The target is the bacterial small ribosomal subunit protein bS16.

Target sequence: MPVRIRLRRMGRKKKPFYRIVVVDSRNPRDGKYIESLGHYNPLTEPAEVRIDEEKAFSWLQRGAVPSETALSLLKKVGVLKKWHEKQKRAALIKALSTDENIGTAESTKESAAQPGVSEEEQEQQVD

Starting antibody Fv, numbered sequentially along each chain: VH: QVQLQQPGAELVKPGASVKLSCKASGYTFTNYIMHWVKQRPGHGLEWIGEIYPKDGDTNYNEKIQKKATLTADKSSSTAFMQLSSLTSEDSAVYYCARQDSFGVIDVWGAGTTVTVSS VL: DILLTQSPAILSVSPGERVSFSCRASQSIHDNLHWYQQRTNGSPRLLIKYASESDSGIPSRFSGSGSGTDFTLSINSVESEDIANYYCQQTEDDTLTFGSGTKLEIK

Predicted starting complex, target first:
């Protein structure tokens, strides 16, 4: 999918803060973006990060691929862990609702959303 | 809890200077940009400039005649704006306002009314 | 510099009516637009940040929308306490600008 999650630099030259944004992967780094998921300021003590979990879950479900830096922030705030647990729960519920079917492994394979973590680690798009 | 305290009024003569204060409390003063905004009676809001108290770096509105010099005292958590060569055009309410860590001005002082009387 | 044009200058409505405030930017500012309320003799108060995100404690009748160059603040059922001036403000670049404001009057 051409949709990615990455950081957009804001603020003055030596006083940056960042928006965590969803973009079409063909857009310039500082170009238009579809939606903001949150903010990150590395210069405060402690560094401040805020991510809208519902928006992040929605875009991850749609197959958005985080950059290495965006993935690190999602992991740091616990959103990535919660999203993976949500995906595991959804797959289990689907498997249970089809336990009268031929193969549980087939339904698990078919019900798996794109495993965004492995694809995200291979695609190193950073700022 | 975040508060910006400003004196209510200053009466000054034309040609004089005045130094307005903005005392911050309830947050780490050095972490956040402080803005100053002018509002003449019956008019809108005009951005004067900003200061980052950690290092004293300033950025001023280039579209207006420079009357202001912004400073900050980290030990007292107080921002200052000195206005010089005052005229009746400078009679206004002057606000200080804090920018949060994500670029939004979220807390305003009550403003200081400066009256320049001849 | 980025210019913000607010229209109309004055809105006069009855209590309970829906009202919309317009802010147009001279160039795209994405969603880097914020709305402030200023009551008579009061300081500006943040209502909406980043075009559509309500600040903490803001009544649900206030909402914001738009992106790029055209932005709208809405009050879905105006109350008498909403009598105020409303300003948009942008943070796309290093030179902050405010719109000229729209005054809300209630008949």
């Amino acid at each position: 999918m051409p949709v990615r999650i990455r950081l957009r630099r804001m603020g003055r030259k030596k006083k940056p803060f960042y928006r965590i944004v969803v973009v079409d992967s063909r857009n310039p780094r500082d170009g238009k973006y579809i939606e903001s998921l949150g903010h990150y300021n590395p210069l405060t003590e402690p560094a401040e990060v805020r991510i809208d979990e519902e928006k992040a879950f929605s875009w991850l479900q749609r197959g958005a691929v985080p950059s290495e830096t965006a993935l690190s922030l999602l992991k740091k705030v616990g959103v990535l862990k919660k999203w993976h647990e949500k995906q595991k729960r959804a797959a289990l519920i689907k498997a249970l609702s089809t336990d009268e079917n031929i193969g549980t492994a087939e339904s698990t394979k078919e019900s798996a959303a794109q495993p965004g973590v492995s694809e995200e680690e291979q695609e190193q798009q950073v700022d | 809890q975040v508060q910006l305290q400003q004196p209510g009024a200053e009466l000054v003569k034309p040609g004089a200077s005045v130094k307005l204060s903005c005392k911050a409390s309830g947050y780490t003063f050095t972490n956040y940009i402080m803005h100053w905004v002018k509002q003449r009676p019956g008019h809108g809001l005009e951005w004067i400039g900003e200061i980052y108290p950690k290092d004293g770096d300033t950025n001023y509105n280039e579209k207006i005649q420079k009357k202001a010099t912004l400073t900050a005292d980290k030990s007292s958590s107080t921002a200052f704006m000195q206005l010089s060569s005052l005229t009746s055009e400078d009679s206004a309410v002057y606000y200080c306002a804090r920018q949060d860590s994500f670029g939004v001005i979220d807390v305003w002082g009550a403003g200081t009314t400066v009256t320049v009387s001849s | 510099d980025i210019l913000l044009t607010q229209s109309p200058a004055i809105l006069s409505v009855s209590p309970g009516e829906r009202v919309s405030f317009s802010c147009r930017a001279s160039q795209s500012i994405h969603d880097n637009l914020h709305w402030y309320q200023q009551r008579t003799n009061g300081s500006p108060r943040l209502l909406i940040k980043y075009a559509s995100e309500s600040d903490s404690g803001i009544p649900s009748r206030f909402s914001g929308s738009g992106s790029g160059t055209d932005f709208t603040l809405s009050i879905n059922s105006v109350e008498s306490e909403d009598i105020a001036n409303y300003y948009c403000q942008q943070t796309e670049d290093d030179t902050l600008t405010f719109g000229s404001g729209t005054k809300l009057e209630i008949k």

All structures and binding effects here are computed, not measured.

## Variant 1

Q: Light Asp31 in CDR-L1 forms a salt bridge with target Arg19 and hydrogen-bonds to Tyr33, while light Asp94 in CDR-L3 rests against target Arg12. Is light Asp31Tyr/Asp94Ala predicted to favour binding?

A: No, it is strongly unfavourable, and no reliable pose emerges. Removing acids beside arginines may be costly, but the two effects cannot be separated here.

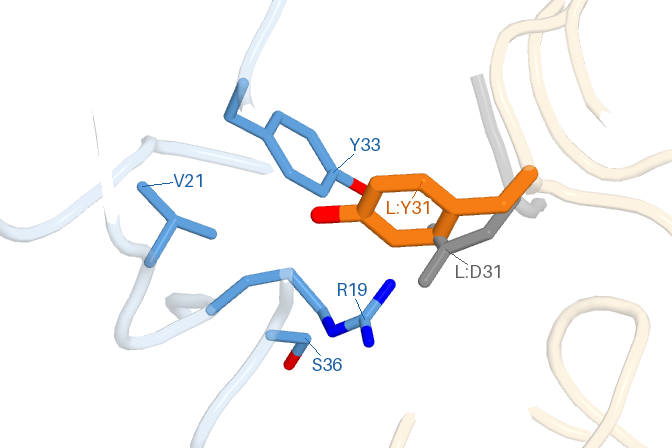
Light Asp31Tyr is overlaid on the earlier pose near target Arg19 and Tyr33, with the old side chain gray, the new orange and the target blue. Each close-up shows one of several predicted models, with close polar atoms joined by dashes; the discussion ignores those that don't recur across predictions.

## Variant 2

Q: Light His30 in CDR-L1 lies against target Lys32 and Tyr33. Does His30Ile compromise predicted binding?

A: No, it improves it, and this becomes the current lead. Isoleucine only grazes target Arg8 and Asp30, so the contacts do not explain the gain.

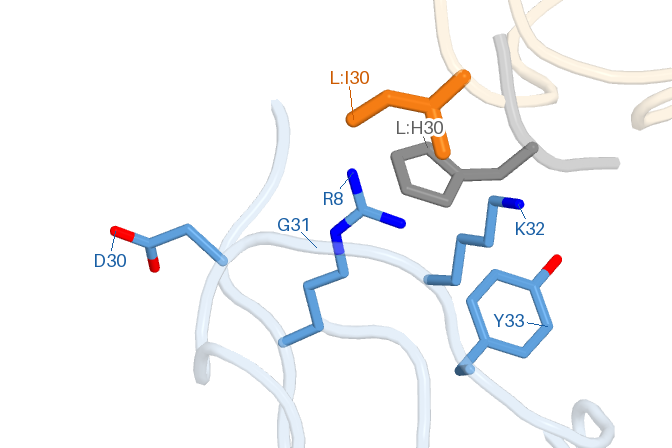
Light His30Ile is shown with target Arg8, Asp30, Lys32 and Tyr33.

## Variant 3

Q: Heavy Asp57 in CDR-H2 forms salt bridges with target Arg12 and Lys15, and light Glu53 in CDR-L2 with target Arg19. True or false: heavy Asp57Glu/light Glu53Gln is expected to outperform the current lead.

A: False, it falls far behind, with no dependable pose. The longer acid may fit poorly, or neutral glutamine may hold Arg19 too weakly.

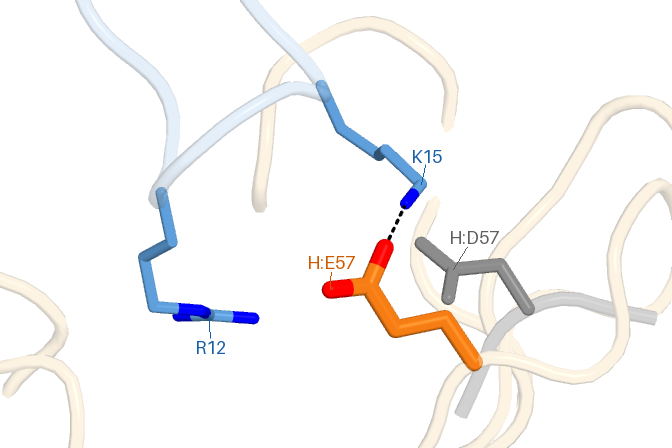
Heavy Asp57Glu is shown with target Arg12 and Lys15.

## Variant 4

Q: Heavy Ile33 in CDR-H1 brushes target Lys15, and heavy Gly103 in CDR-H3 brushes target Phe17. Is Ile33Ser/Gly103Thr favourable for modelled binding?

A: No, it is much worse, and the pose is uncertain. Such light contacts explain little, though either residue might support loop shape.

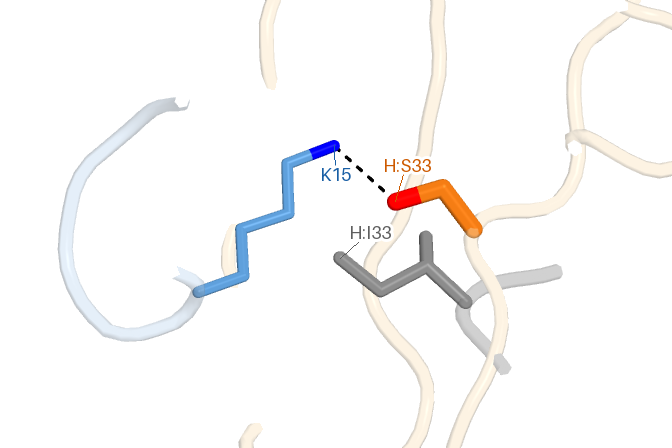
Heavy Ile33Ser is shown with target Lys15.

## Variant 5

Q: Light Asp31 pairs with target Arg19 and both hydrogen-bonds to and leans on Tyr33. Does Asp31Tyr alone compromise predicted binding?

A: Yes, severely, leaving no credible pose. This replacement is enough to cause a collapse like that of variant 1, probably because a bulky neutral ring cannot replace the salt bridge.

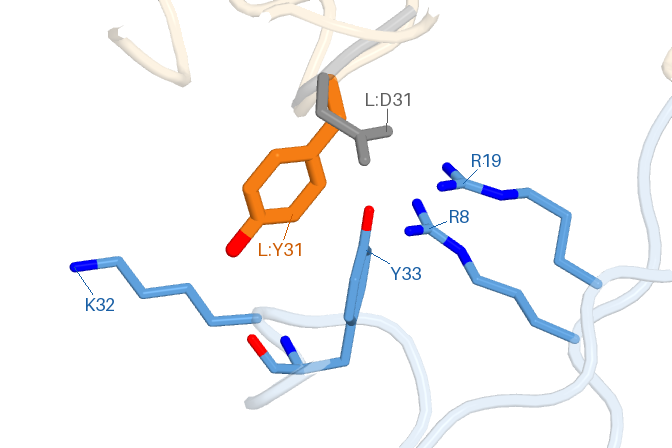
Light Asp31Tyr is overlaid on the earlier pose near target Arg8, Arg19 and Tyr33.

## Variant 6

Q: In CDR-L3, light Glu92 has no lasting target contact in the current lead, and light Asp94 rests against target Arg12. True or false: Glu92Pro/Asp94Glu is predicted to bind better.

A: True, and both replacements are carried forward. Pro92 also lacks a stable contact, while Glu94 stays against Arg12 and adds a hydrogen bond to the target's Lys13 backbone. Longer reach may help, as may a stiffer loop, but neither is tested alone.

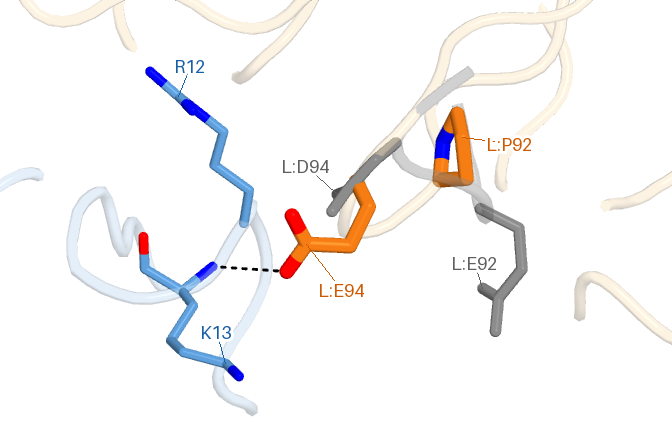
Light Glu92Pro/Asp94Glu is shown with target Arg12 and Lys13.

## Variant 7

Q: Light Asn32 in CDR-L1 skims target Met10 and Arg19, and light Asp93 in CDR-L3 skims target Gly11 and Arg12. Is Asn32Ile/Asp93Asn favourable for computed binding?

A: It is about neutral, so the current lead stays. Ile32 settles against Met10, Asn93 has no persistent contact, and heavy Phe102 gains packing with target Tyr40, Glu48 and Val49. The added packing may be worth little, or be offset by the lost charge.

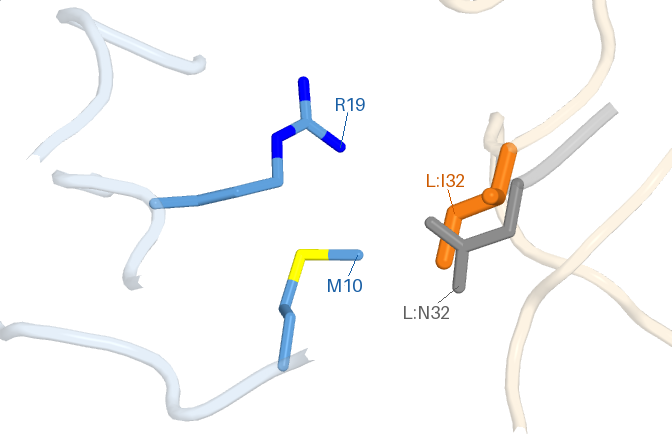
Light Asn32Ile is shown with target Met10 and Arg19.

## Variant 8

Q: Light Asp31 engages target Arg19 and Tyr33. Does Asp31Ser compromise predicted binding?

A: Yes, greatly. Serine loses the salt bridge and hydrogen bond and only grazes Tyr33, although light Asn32 now meets target Met10. Being small and polar seems insufficient without the charge.

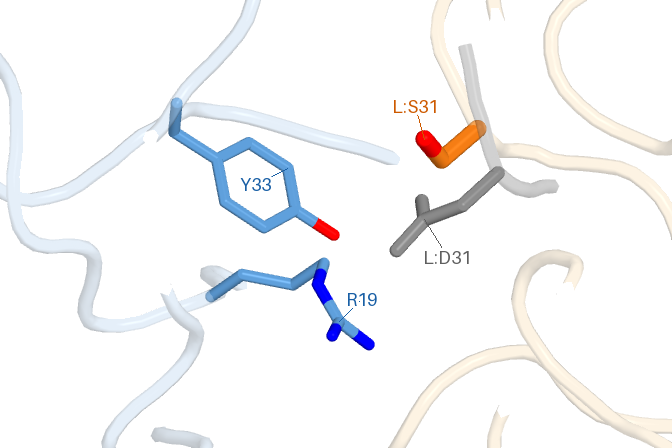
Light Asp31Ser is shown with target Arg19 and Tyr33.

## Variant 9

Q: Heavy Asp55 in CDR-H2 forms a salt bridge with target Lys15, and light Ile30 now lies against target Tyr33. True or false: heavy Asp55Glu/light Ile30Met is expected to outperform the current lead.

A: False, it does far worse and has no trustworthy pose. Both side chains become longer and more flexible, and either could disturb the fit.

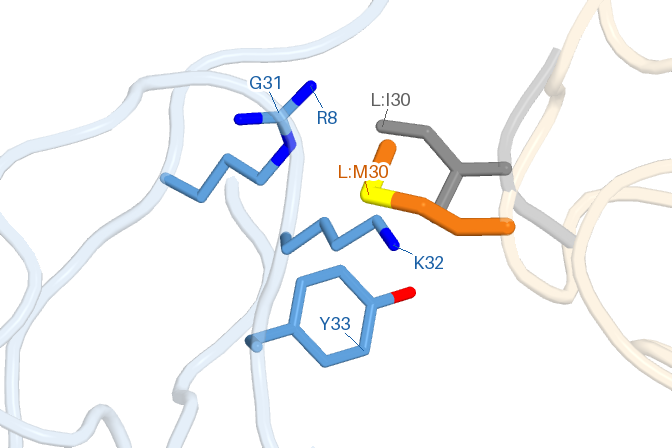
Light Ile30Met is shown with target Arg8, Lys32 and Tyr33.

## Variant 10

Q: Heavy Tyr52 in CDR-H2 rests on target Lys15 and hydrogen-bonds to the Leu43 backbone, while light Asp31 holds target Arg19 and Tyr33. Is heavy Tyr52Phe/light Asp31Glu predicted to be favourable?

A: No, it is unfavourable. Phe52 keeps the packing but lacks the hydrogen-bonding hydroxyl. Glu31 bridges target Arg8 and Arg19 but loses the hydrogen bond to Tyr33. Light Ile30 also leaves Tyr33, while light Tyr50 gains target Met10. Keeping the charge may limit the damage, which could come from either replacement.

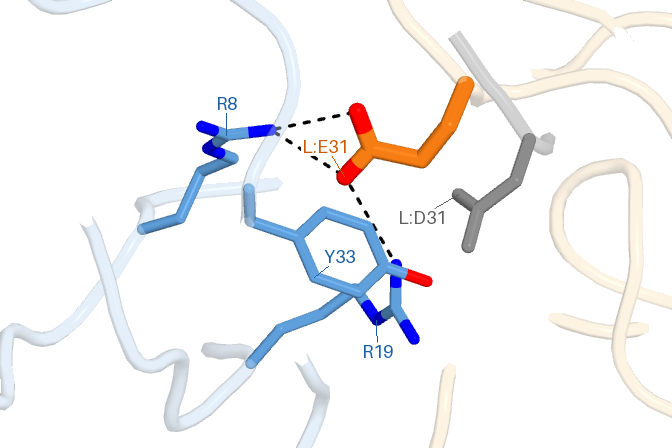
Light Asp31Glu is shown with target Arg8, Arg19 and Tyr33.

## Variant 11

Q: Heavy Lys54 in CDR-H2 forms a salt bridge with target Glu45. Does Lys54Asn compromise modelled binding?

A: No, it roughly matches the current lead, which is retained. Asparagine makes no lasting contact, suggesting that this salt bridge contributes little.

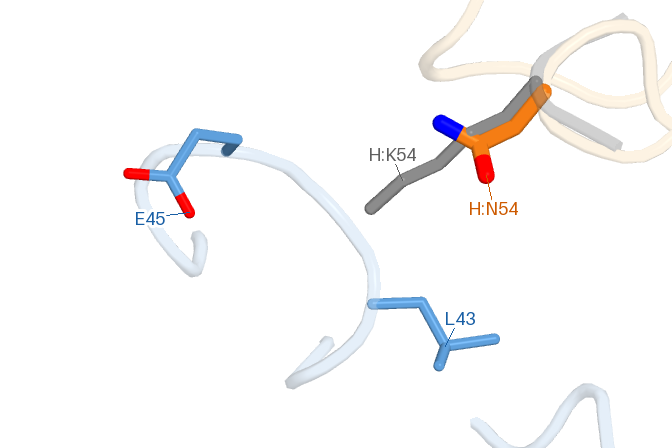
Heavy Lys54Asn is shown with target Leu43 and Glu45.

## Variant 12

Q: Light Tyr50 in CDR-L2 lies against target Arg19. True or false: Tyr50His is predicted to outperform the current lead.

A: False, it underperforms, even though histidine contacts both Arg19 and target His39, and heavy Phe102 gains target Glu48. Tyrosine's larger, electron-rich ring may be the better partner for arginine.

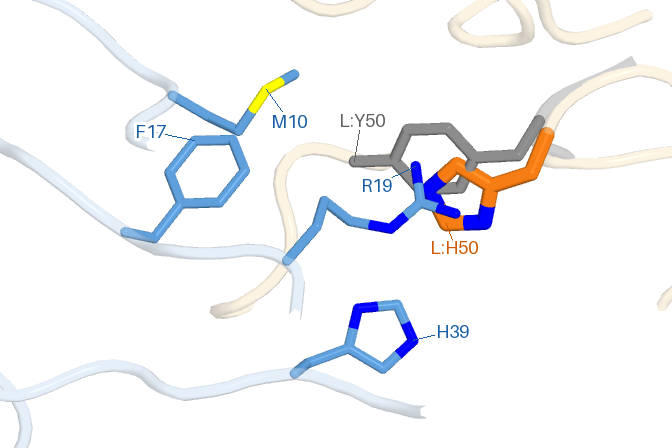
Light Tyr50His is shown with target Met10, Phe17, Arg19 and His39.

## Variant 13

Q: Light Asp31 pairs with target Arg19 and hydrogen-bonds to Tyr33. Is Asp31Leu favourable for predicted binding?

A: No, it is very unfavourable. Leucine still touches Tyr33 but makes neither polar bond, and heavy Tyr32 loses contact with target Thr44. With tyrosine and serine also faring badly, the common cause appears to be the missing carboxylate.

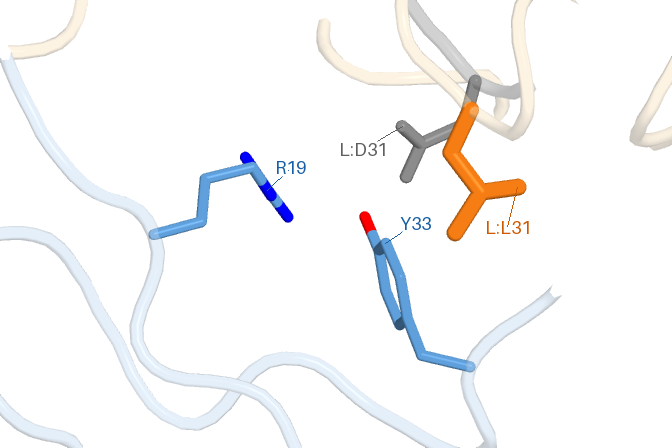
Light Asp31Leu is shown with target Arg19 and Tyr33.

## Variant 14

Q: Heavy Ser101 in CDR-H3 hydrogen-bonds to target His39 and Glu48 and, through its backbone, to Asn41. Light Asn32 skims target Met10 and Arg19. Does heavy Ser101Gly/light Asn32Asp compromise computed binding?

A: No, it improves it and becomes the current lead. Gly101 keeps only the backbone bond. Light Asp32 and Asp31 both gain salt bridges to target Arg8, and light Thr91 meets Met10, though heavy Glu50 loses its packing against target Arg12. The extra acid plausibly suits this basic patch, but glycine may also contribute.

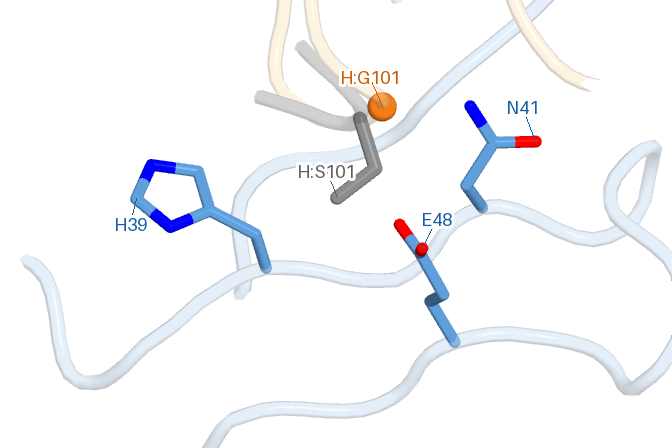
Heavy Ser101Gly is shown with target His39, Asn41 and Glu48.

## Variant 15

Q: Heavy Phe102 in CDR-H3 rests on target His39, and light Asp32 pairs with target Arg8. True or false: heavy Phe102Arg/light Asp32Asn is expected to bind better than the current lead.

A: False, it falls far short. Heavy Arg102 still touches His39 but puts positive charge near target Arg19. Both salt bridges to Arg8 disappear, as does packing by light Thr91 on target Met10 and heavy Tyr32 on target Glu48. Repulsion and lost attraction may both matter.

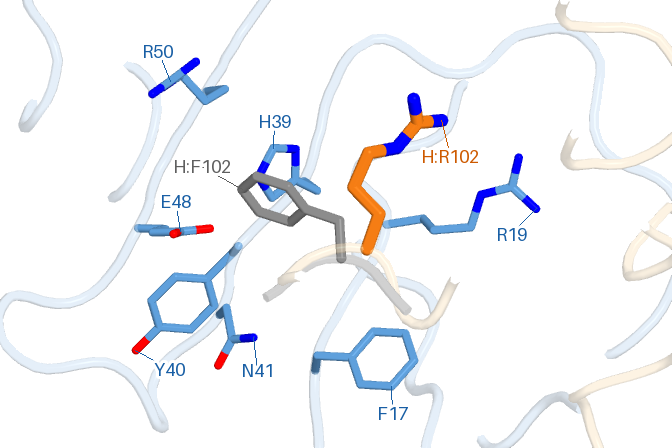
Heavy Phe102Arg is shown with target Arg19, His39, Glu48 and Arg50.

## Variant 16

Q: Heavy Asp57 bridges target Arg12 and Lys15, and light Tyr50 lies against target Arg19. Is heavy Asp57Ser/light Tyr50Gln predicted to be favourable?

A: No, it is much worse, and no reliable pose is found. Losing either the acid or the aromatic ring could loosen the hold on these basic residues.

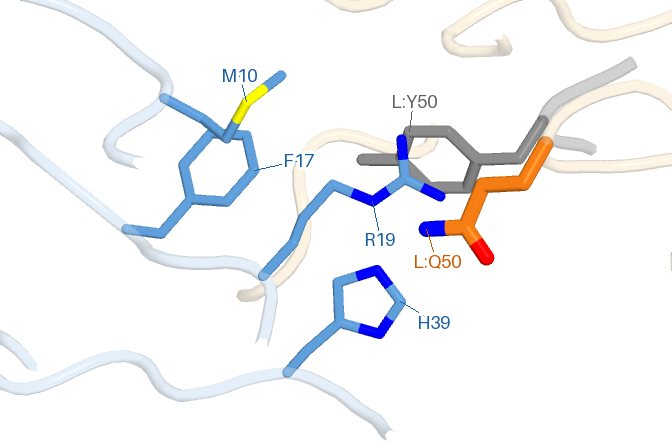
Light Tyr50Gln is shown with target Met10, Phe17, Arg19 and His39.

## Variant 17

Q: Heavy Asp55 pairs with target Lys15, and light Asp31 now engages target Arg8, Arg19 and Tyr33. Does heavy Asp55Leu/light Asp31Tyr compromise predicted binding?

A: Yes, severely, with no dependable pose. Both replacements remove acids from salt bridges, but Asp31Tyr was very damaging alone, so the effect of Asp55Leu remains unknown.

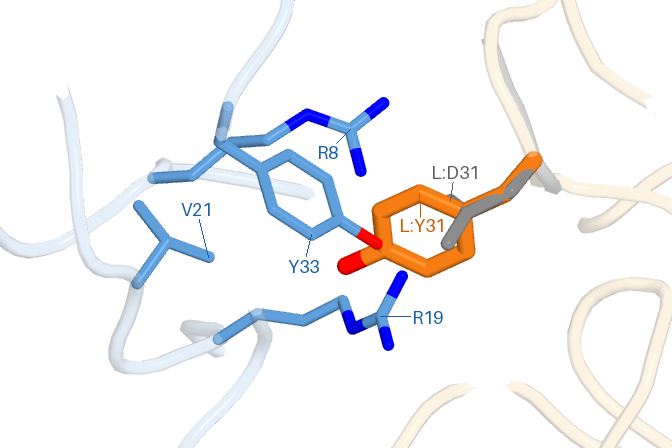
Light Asp31Tyr is overlaid on the earlier pose near target Arg8, Arg19 and Tyr33.

## What the predictions favour

The best design is variant 14, carrying heavy Ser101Gly and light His30Ile/Asn32Asp/Glu92Pro/Asp94Glu. It is predicted to bind far better than the start, with a confidently modelled interface.

Final sequence: VH: QVQLQQPGAELVKPGASVKLSCKASGYTFTNYIMHWVKQRPGHGLEWIGEIYPKDGDTNYNEKIQKKATLTADKSSSTAFMQLSSLTSEDSAVYYCARQDGFGVIDVWGAGTTVTVSS VL: DILLTQSPAILSVSPGERVSFSCRASQSIIDDLHWYQQRTNGSPRLLIKYASESDSGIPSRFSGSGSGTDFTLSINSVESEDIANYYCQQTPDETLTFGSGTKLEIK

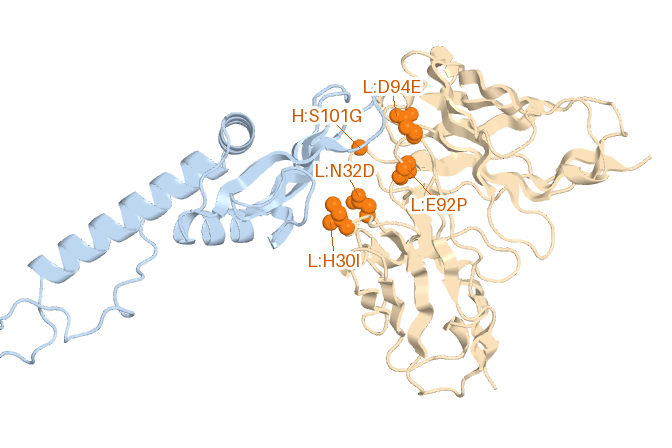
The final complex shows the target in pale blue, the binder in pale orange and the side chains that differ from the start as orange spheres.

The predictions favour acids facing this target's basic residues. The clearest case is light Asp31, which engages target Arg8, Arg19 and Tyr33, supported by light Asp32 at Arg8 and light Glu53 at Arg19. Heavy Glu50, Asp55 and Asp57 hold target Arg12 and Lys15, and light Glu94 reaches the target's Lys13 backbone, although their individual contributions are not isolated.

Around these charges, the models favour light Ile30 beside target Tyr33 and aromatic rings: light Tyr50 on target Arg19 and, less certainly, heavy Tyr52 on target Lys15 and heavy Phe102 on target His39. Heavy position 101 can bond to target Asn41 without a side chain, and the charge of heavy Lys54 appears dispensable.

The predictions argue against neutral residues at light 31 and histidine at light 50. On the weaker evidence of paired replacements, they also discourage positive charge near target Arg19 and lengthening heavy Asp55 or Asp57.